Researcher: The target is a DUF3908 domain-containing protein from Clostridium cochlearium.

Its sequence is: MEITLEYLRRYSVEGFYNSRNPQVQTLRYMTDEINKVIDTTRIKVVYPKNLFIDNKQIEIYLFDDKEHILKITYENKEVSIRLYFLKDITRLKNSVNYEKESRSLTIEFSNGEIFEFNSTSDTNSYHMHRFDDLILDILKLSLRYEMPNKKNELL

The starting minibinder, 76 residues long, is: MLSQKEQGKQIVKEILEEEGLEDQIEFNQDDFMSAVAQNAQKGKTPKESTKEYAEFLIENKGADREKVEKKLKRIN

The two are predicted to dock like this:
Amino acid sequence: MEITLEYLRRYSVEGFYNSRNPQVQTLRYMTDEINKVIDTTRIKVVYPKNLFIDNKQIEIYLFDDKEHILKITYENKEVSIRLYFLKDITRLKNSVNYEKESRSLTIEFSNGEIFEFNSTSDTNSYHMHRFDDLILDILKLSLRYEMPNKKNELL
Amino acid sequence: MLSQKEQGKQIVKEILEEEGLEDQIEFNQDDFMSAVAQNAQKGKTPKESTKEYAEFLIENKGADREKVEKKLKRIN
């Protein structure tokens, strides 16, 4: 199976198991807003941080084909969509912990905001391999971008 | 030899087939296994998670309790 926006939409409305996930109503609100606002055909990577674990807030990260990153959150009954650009990344750190078999990616932006992705802490044990693959995809998209005219910022 | 979570998945498929529910319910194996993993974080065994789904089938979909419970006993 592949984690796509279509999968998230169906997950939010279908099946007994999905309705038992306490985060499903939150996911439904978030996917409804995504479908209204975003051209979903342009989305390359969907990272649903914390969807498959209890007691952590869901954050959905969308990476499109125009070097945009969209961060969707739900807090105080409000869905927020925030736009980021790959060109504003100032630091990337990819780490693999071989003892825990986990991958971590940190993305720092020029405005001081930080994204953190971790293949084990962001999901449950069933999806860890899928999240590792998603983080690799995010890293590859971020590394393919060349920052014009600022040679020293990726040291 | 199948792990307890794989046994639970297989038992659910058998229940759906033998109770004639395959046409009414689209069983998603990945969502089932994910739910088992999420419940494990709360201390539930795969057998306990399988029993929760089986109870839903009995109470909401007309599955026969005696037949279903007999199958659940096969999970080790």

Where does it sit?

Modeller: Its second and third helices lie against an aromatic-rich site that includes target Phe16, Tyr17 and Tyr126, along with charged Asp54 and Arg130. All structures and binding effects here are computed, not measured.

Researcher: Would mutating binder methionine 33 to serine and glutamate 52 to tyrosine outcompete the start?

Modeller: No, it is predicted to lose heavily. Met33 originally rests against target Tyr126, while Glu52 grazes target Phe16. The variant cannot be placed reliably, and neither mutation can be blamed separately.

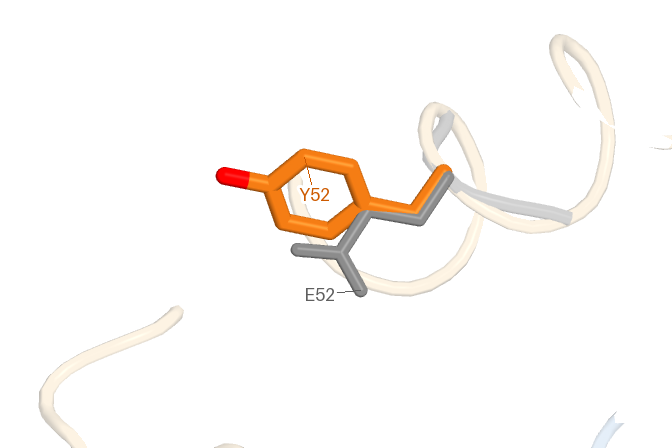
Glutamate 52 to tyrosine on the earlier pose, old side chain gray and new orange, with no target residue (otherwise blue) near enough to draw. Throughout, dashed lines are the polar contacts of just the one model drawn; the text follows the consensus of the predictions, so the two can differ.

Researcher: Does aspartate 30 to serine outperform the start?

Modeller: No, it underperforms badly in the prediction, with no dependable pose. Asp30 hydrogen-bonds to target Tyr126 and forms a salt bridge with target Arg130. Short, neutral serine probably cannot replace that pairing.

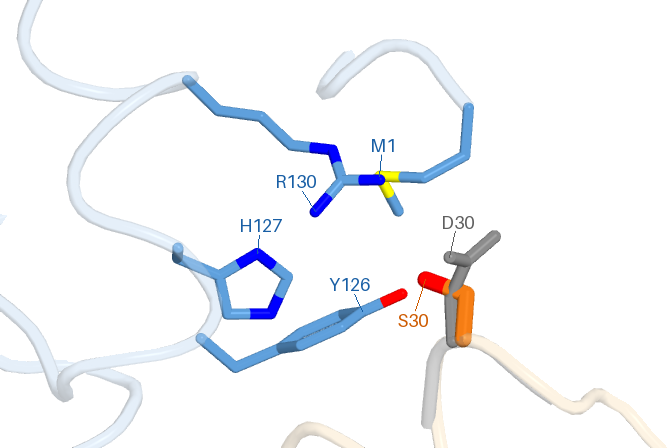
Aspartate 30 to serine on the earlier pose, with target Met1, Tyr126, His127 and Arg130.

Researcher: How would you categorise glutamate 19 to arginine?

Modeller: As affinity-enhancing in the prediction, so it becomes the current lead. Neither residue at this first-helix position steadily touches the target, but the pose shifts. Binder Glu26 and Phe27 reach target Met1, and Phe27 also meets target Arg10, while binder Asp31 and Phe32 lose tyrosine contacts. Why the charge reversal helps is unclear.

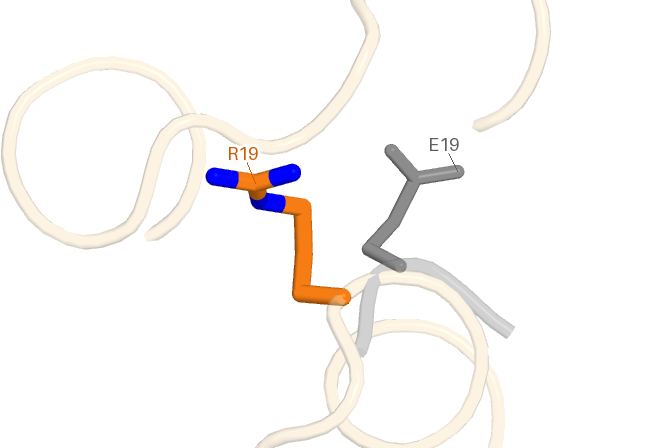
Glutamate 19 to arginine, the old binder overlaid on the new pose, with no target residue nearby.

Researcher: Is binding diminished by glutamate 52 to leucine?

Modeller: Yes, predicted binding is greatly diminished. Either side chain on the third helix touches target Phe16, but the newly gained Glu26 and Phe27 contacts disappear. Losing the charge may alter how the binder sits.

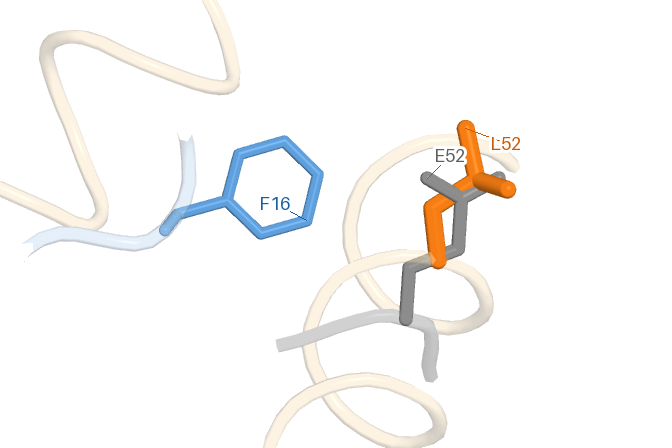
Glutamate 52 to leucine, beside target Phe16.

Researcher: Would methionine 33 to tryptophan with phenylalanine 56 to leucine bind less well than the current lead?

Modeller: Yes, less well, as modelled. Position 33 still meets target Tyr126. Leu56 keeps target Phe16 but loses Gly15. Either added bulk at 33 or reduced coverage at 56 could be responsible.

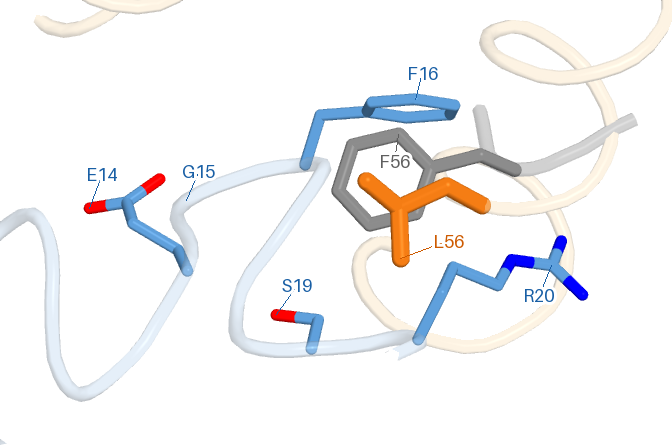
Phenylalanine 56 to leucine, near target Gly15 and Phe16.

Researcher: Would glutamine 24 to isoleucine with phenylalanine 56 to valine outcompete the current lead?

Modeller: Plausibly not; they are predicted to be evenly matched, so the lead stays. Position 24 only skims the target, and Val56 trades target Gly15 and Phe16 for Tyr17. A ring at 56 seems dispensable in this pairing.

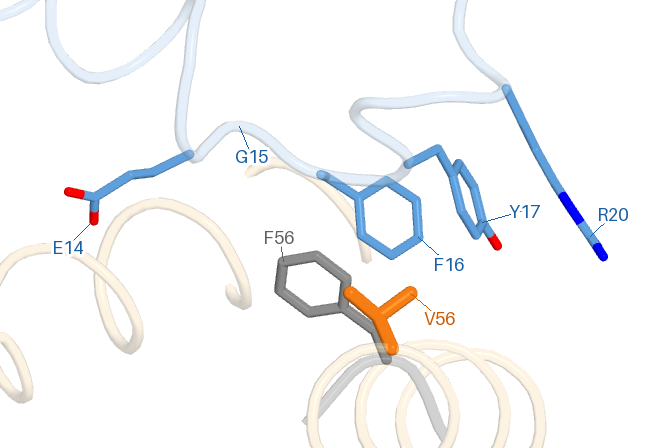
Phenylalanine 56 to valine, near target Gly15, Phe16 and Tyr17.

Researcher: Does binder methionine 1 to histidine with asparagine 28 to methionine outperform the current lead?

Modeller: It does in the prediction, and both are carried forward with Arg19. Position 1, in a loop, has no lasting contact either way. Met28 newly brushes target Glu14, and neighbouring Phe27 gains target Tyr7, though two other contacts go. Packing around Phe27 may help, but neither mutation is isolated.

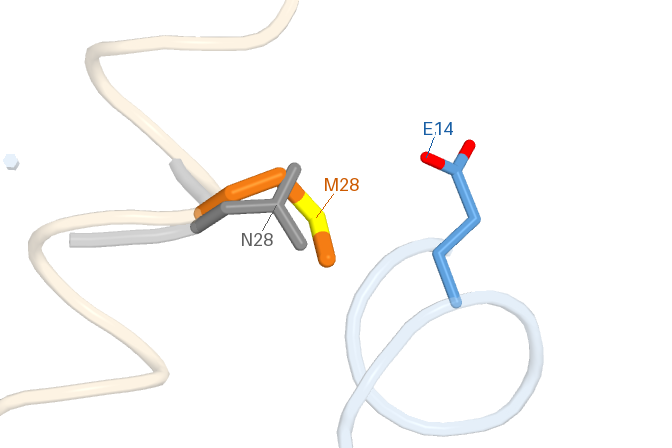
Asparagine 28 to methionine, beside target Glu14.

Researcher: How would you categorise alanine 35 to isoleucine?

Modeller: As affinity-reducing, by prediction. Both residues sit against target Phe16 and Tyr17, but binder Asn39 and Lys42 lose their hydrogen bonds to Tyr17. The larger side chain probably crowds that ring.

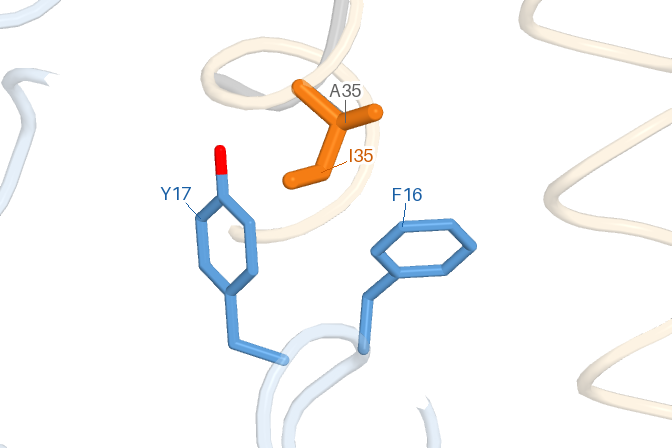
Alanine 35 to isoleucine, with target Phe16 and Tyr17.

Researcher: Is binding diminished by aspartate 30 to asparagine?

Modeller: Yes, computed binding falls sharply. Asn30 keeps the packing and hydrogen-bonds to target Tyr7, Tyr126 and Arg130, but the salt bridge is gone. With shape nearly unchanged, this round suggests the negative charge itself matters.

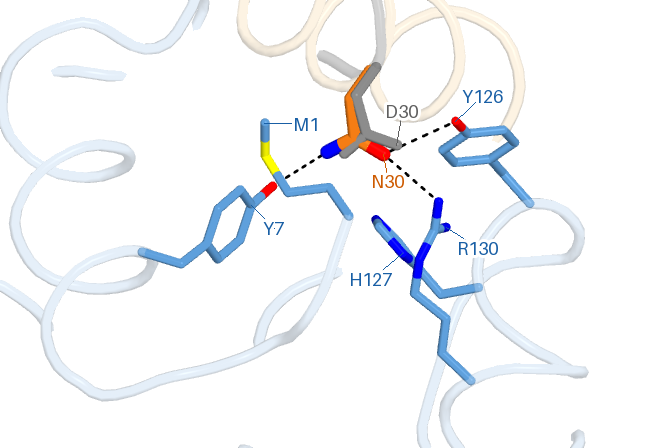
Aspartate 30 to asparagine, with target Tyr7, Tyr126 and Arg130.

Researcher: Would alanine 35 to valine bind less well?

Modeller: No, it is expected to bind about as well, and is not adopted. Valine touches the same two target rings. Lys42 loses its bond to target Tyr17 but Asn39 keeps its own, suggesting room for a little extra bulk.

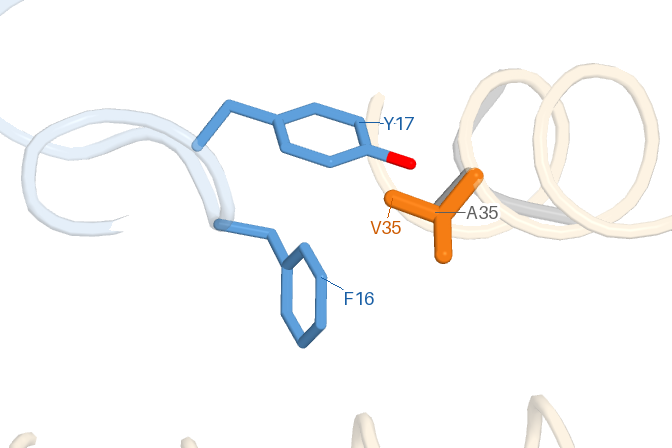
Alanine 35 to valine, with target Phe16 and Tyr17.

Researcher: Would asparagine 39 to tryptophan outcompete the current lead?

Modeller: No, it is predicted to lose. Trp39 retains the hydrogen bond to target Tyr17 and adds packing against Phe16, but binder Lys42 loses its bond to the former and Glu52 its contact with the latter. The big ring may displace its neighbours.

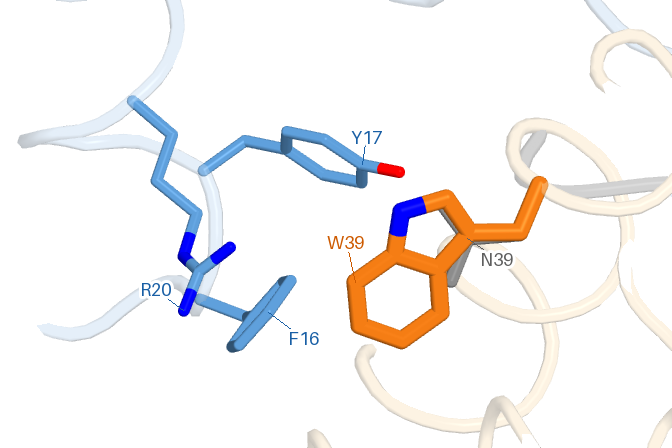
Asparagine 39 to tryptophan, with target Phe16, Tyr17 and Arg20.

Researcher: Does glutamate 26 to lysine with aspartate 30 to serine outperform the current lead?

Modeller: No, it underperforms in the model. Position 26 still touches target Met1. Ser30 keeps the hydrogen bond to target Tyr126 but gives up its packing and salt bridge, the likelier cause given the earlier rounds.

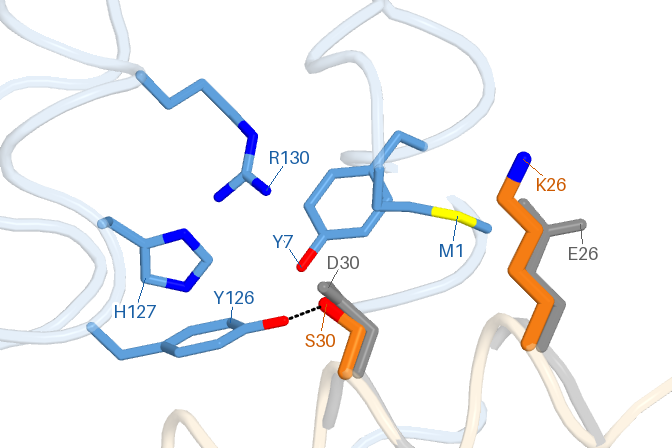
Glutamate 26 to lysine and aspartate 30 to serine, with target Met1, Tyr126 and Arg130.

Researcher: How would you categorise methionine 33 to arginine with glutamine 38 to phenylalanine?

Modeller: As strongly affinity-reducing in the prediction. Phe38 adds contact with target Ile53 but cannot hydrogen-bond to target Asp54 as glutamine does. Arg33 stays on target Tyr126, perhaps bringing unwelcome positive charge near target Arg130. Their effects cannot be separated.

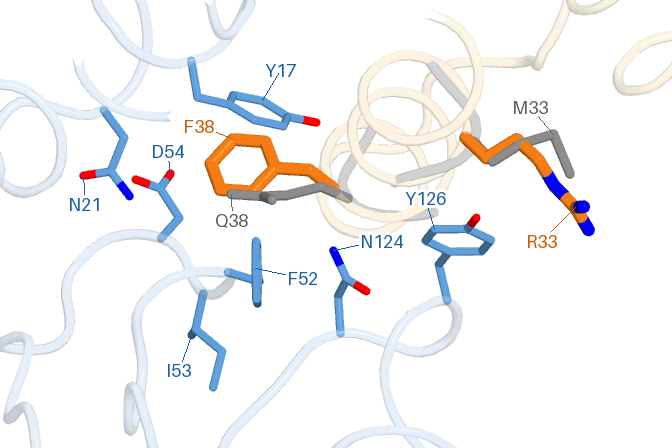
Methionine 33 to arginine and glutamine 38 to phenylalanine, with target Tyr17, Ile53, Asp54 and Tyr126.

Researcher: Is binding diminished by methionine 33 to glutamate?

Modeller: No, predicted binding is about the same, and the lead is unchanged. Glutamate also lies against target Tyr126, so a flexible, unbranched chain may suffice even with an acidic tip.

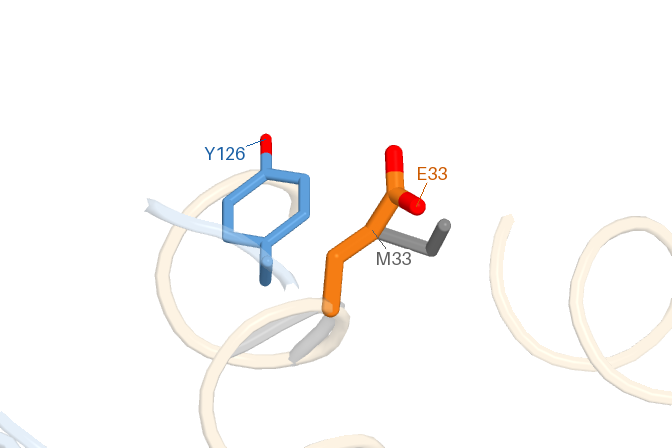
Methionine 33 to glutamate, beside target Tyr126.

Researcher: Would tyrosine 53 to isoleucine bind less well?

Modeller: Yes, less well, as computed. Both touch target Phe16, but isoleucine presumably offers that ring a poorer surface than another aromatic does. Binder Lys42 also loses its bond to target Tyr17, and gains elsewhere do not compensate.

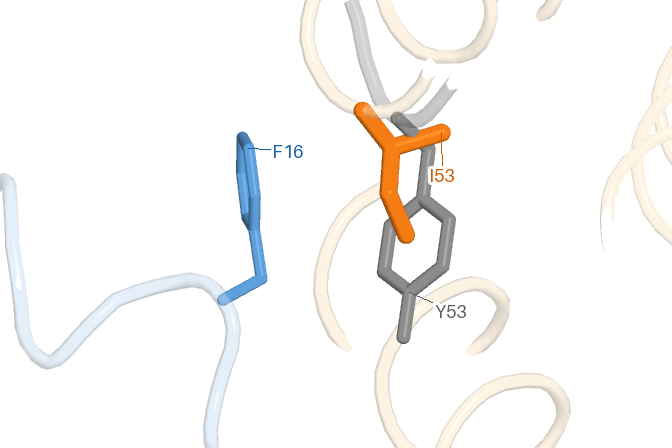
Tyrosine 53 to isoleucine, beside target Phe16.

Researcher: Would methionine 33 to phenylalanine outcompete the current lead?

Modeller: No, it is expected to lose. Contact with target Tyr126 persists, while binder Asp30 gains a bond to target Tyr7 and Lys42 loses one to target Tyr17. A rigid ring may fit less comfortably, though the contacts do not settle it.

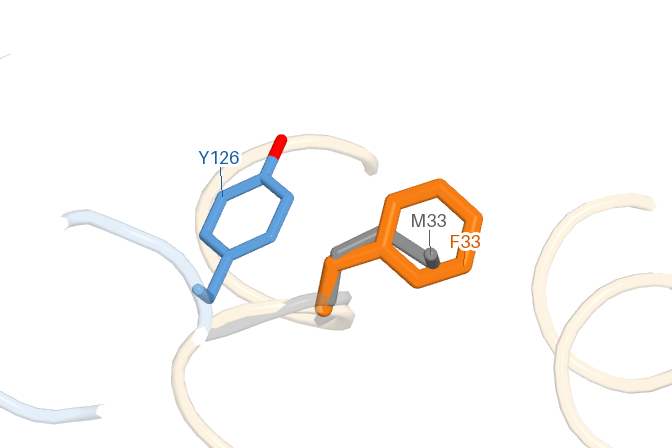
Methionine 33 to phenylalanine, beside target Tyr126.

Researcher: Does phenylalanine 27 to tyrosine with alanine 35 to leucine outperform the current lead?

Modeller: No, it is predicted to underperform. Tyr27 swaps packing against target Tyr11 for a hydrogen bond to its backbone. Leu35 still meets target Phe16 and Tyr17, but binder Asn39 and Lys42 lose their bonds to Tyr17. That echoes isoleucine and suggests crowding, although Tyr27 may contribute.

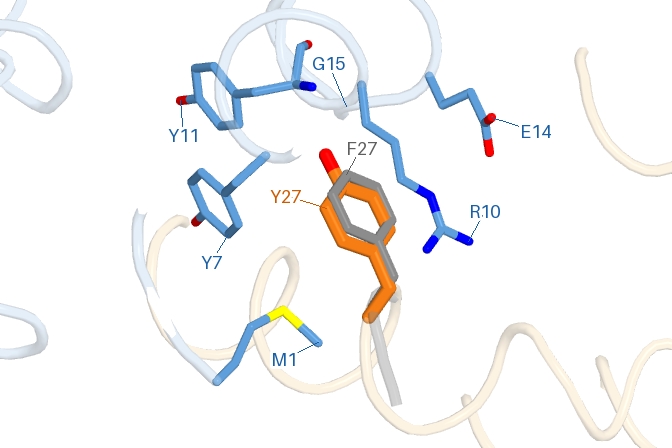
Phenylalanine 27 to tyrosine, with target Tyr7, Arg10, Tyr11 and Glu14.

Researcher: Which design comes out best overall?

Modeller: The one combining glutamate 19 to arginine, methionine 1 to histidine and asparagine 28 to methionine. It is predicted to bind far better than the start, with a confidently modelled interface.

Its sequence is: HLSQKEQGKQIVKEILEERGLEDQIEFMQDDFMSAVAQNAQKGKTPKESTKEYAEFLIENKGADREKVEKKLKRIN

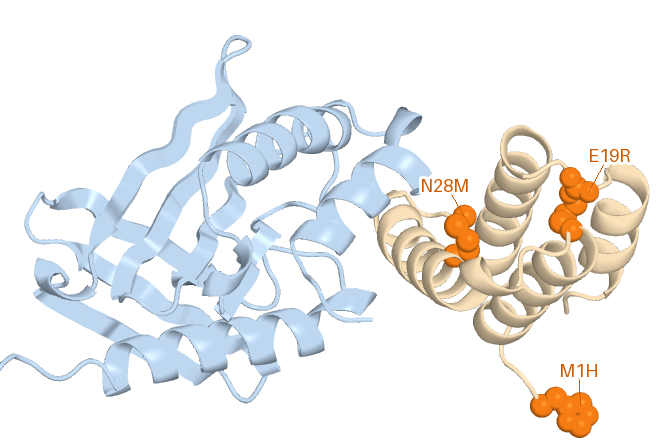
The final complex, target pale blue and binder pale orange, with side chains that differ from the start as orange spheres.

Researcher: What does this target want from a binder?

Modeller: The predictions favor a second helix that carries most of the interface, with a negatively charged Asp30 facing target Arg130. Binder Phe27 packs among target Tyr7, Arg10 and Tyr11. Polar side chains supply hydrogen bonds: Ser34 to target Asn124 and His127, Gln38 to target Asp54, and Asn39 and Lys42 to target Tyr17. Position 35 does best small, as alanine or valine, and 33 flexible, as methionine or glutamate. On the third helix, Glu52 and aromatic Tyr53 are favored beside target Phe16.

The predictions argue against neutralising Asp30, making 52 hydrophobic, or adding much bulk at 33, 35 or 39. The modelled gains come from positions with little or no direct contact, leaving the main interface side chains in place.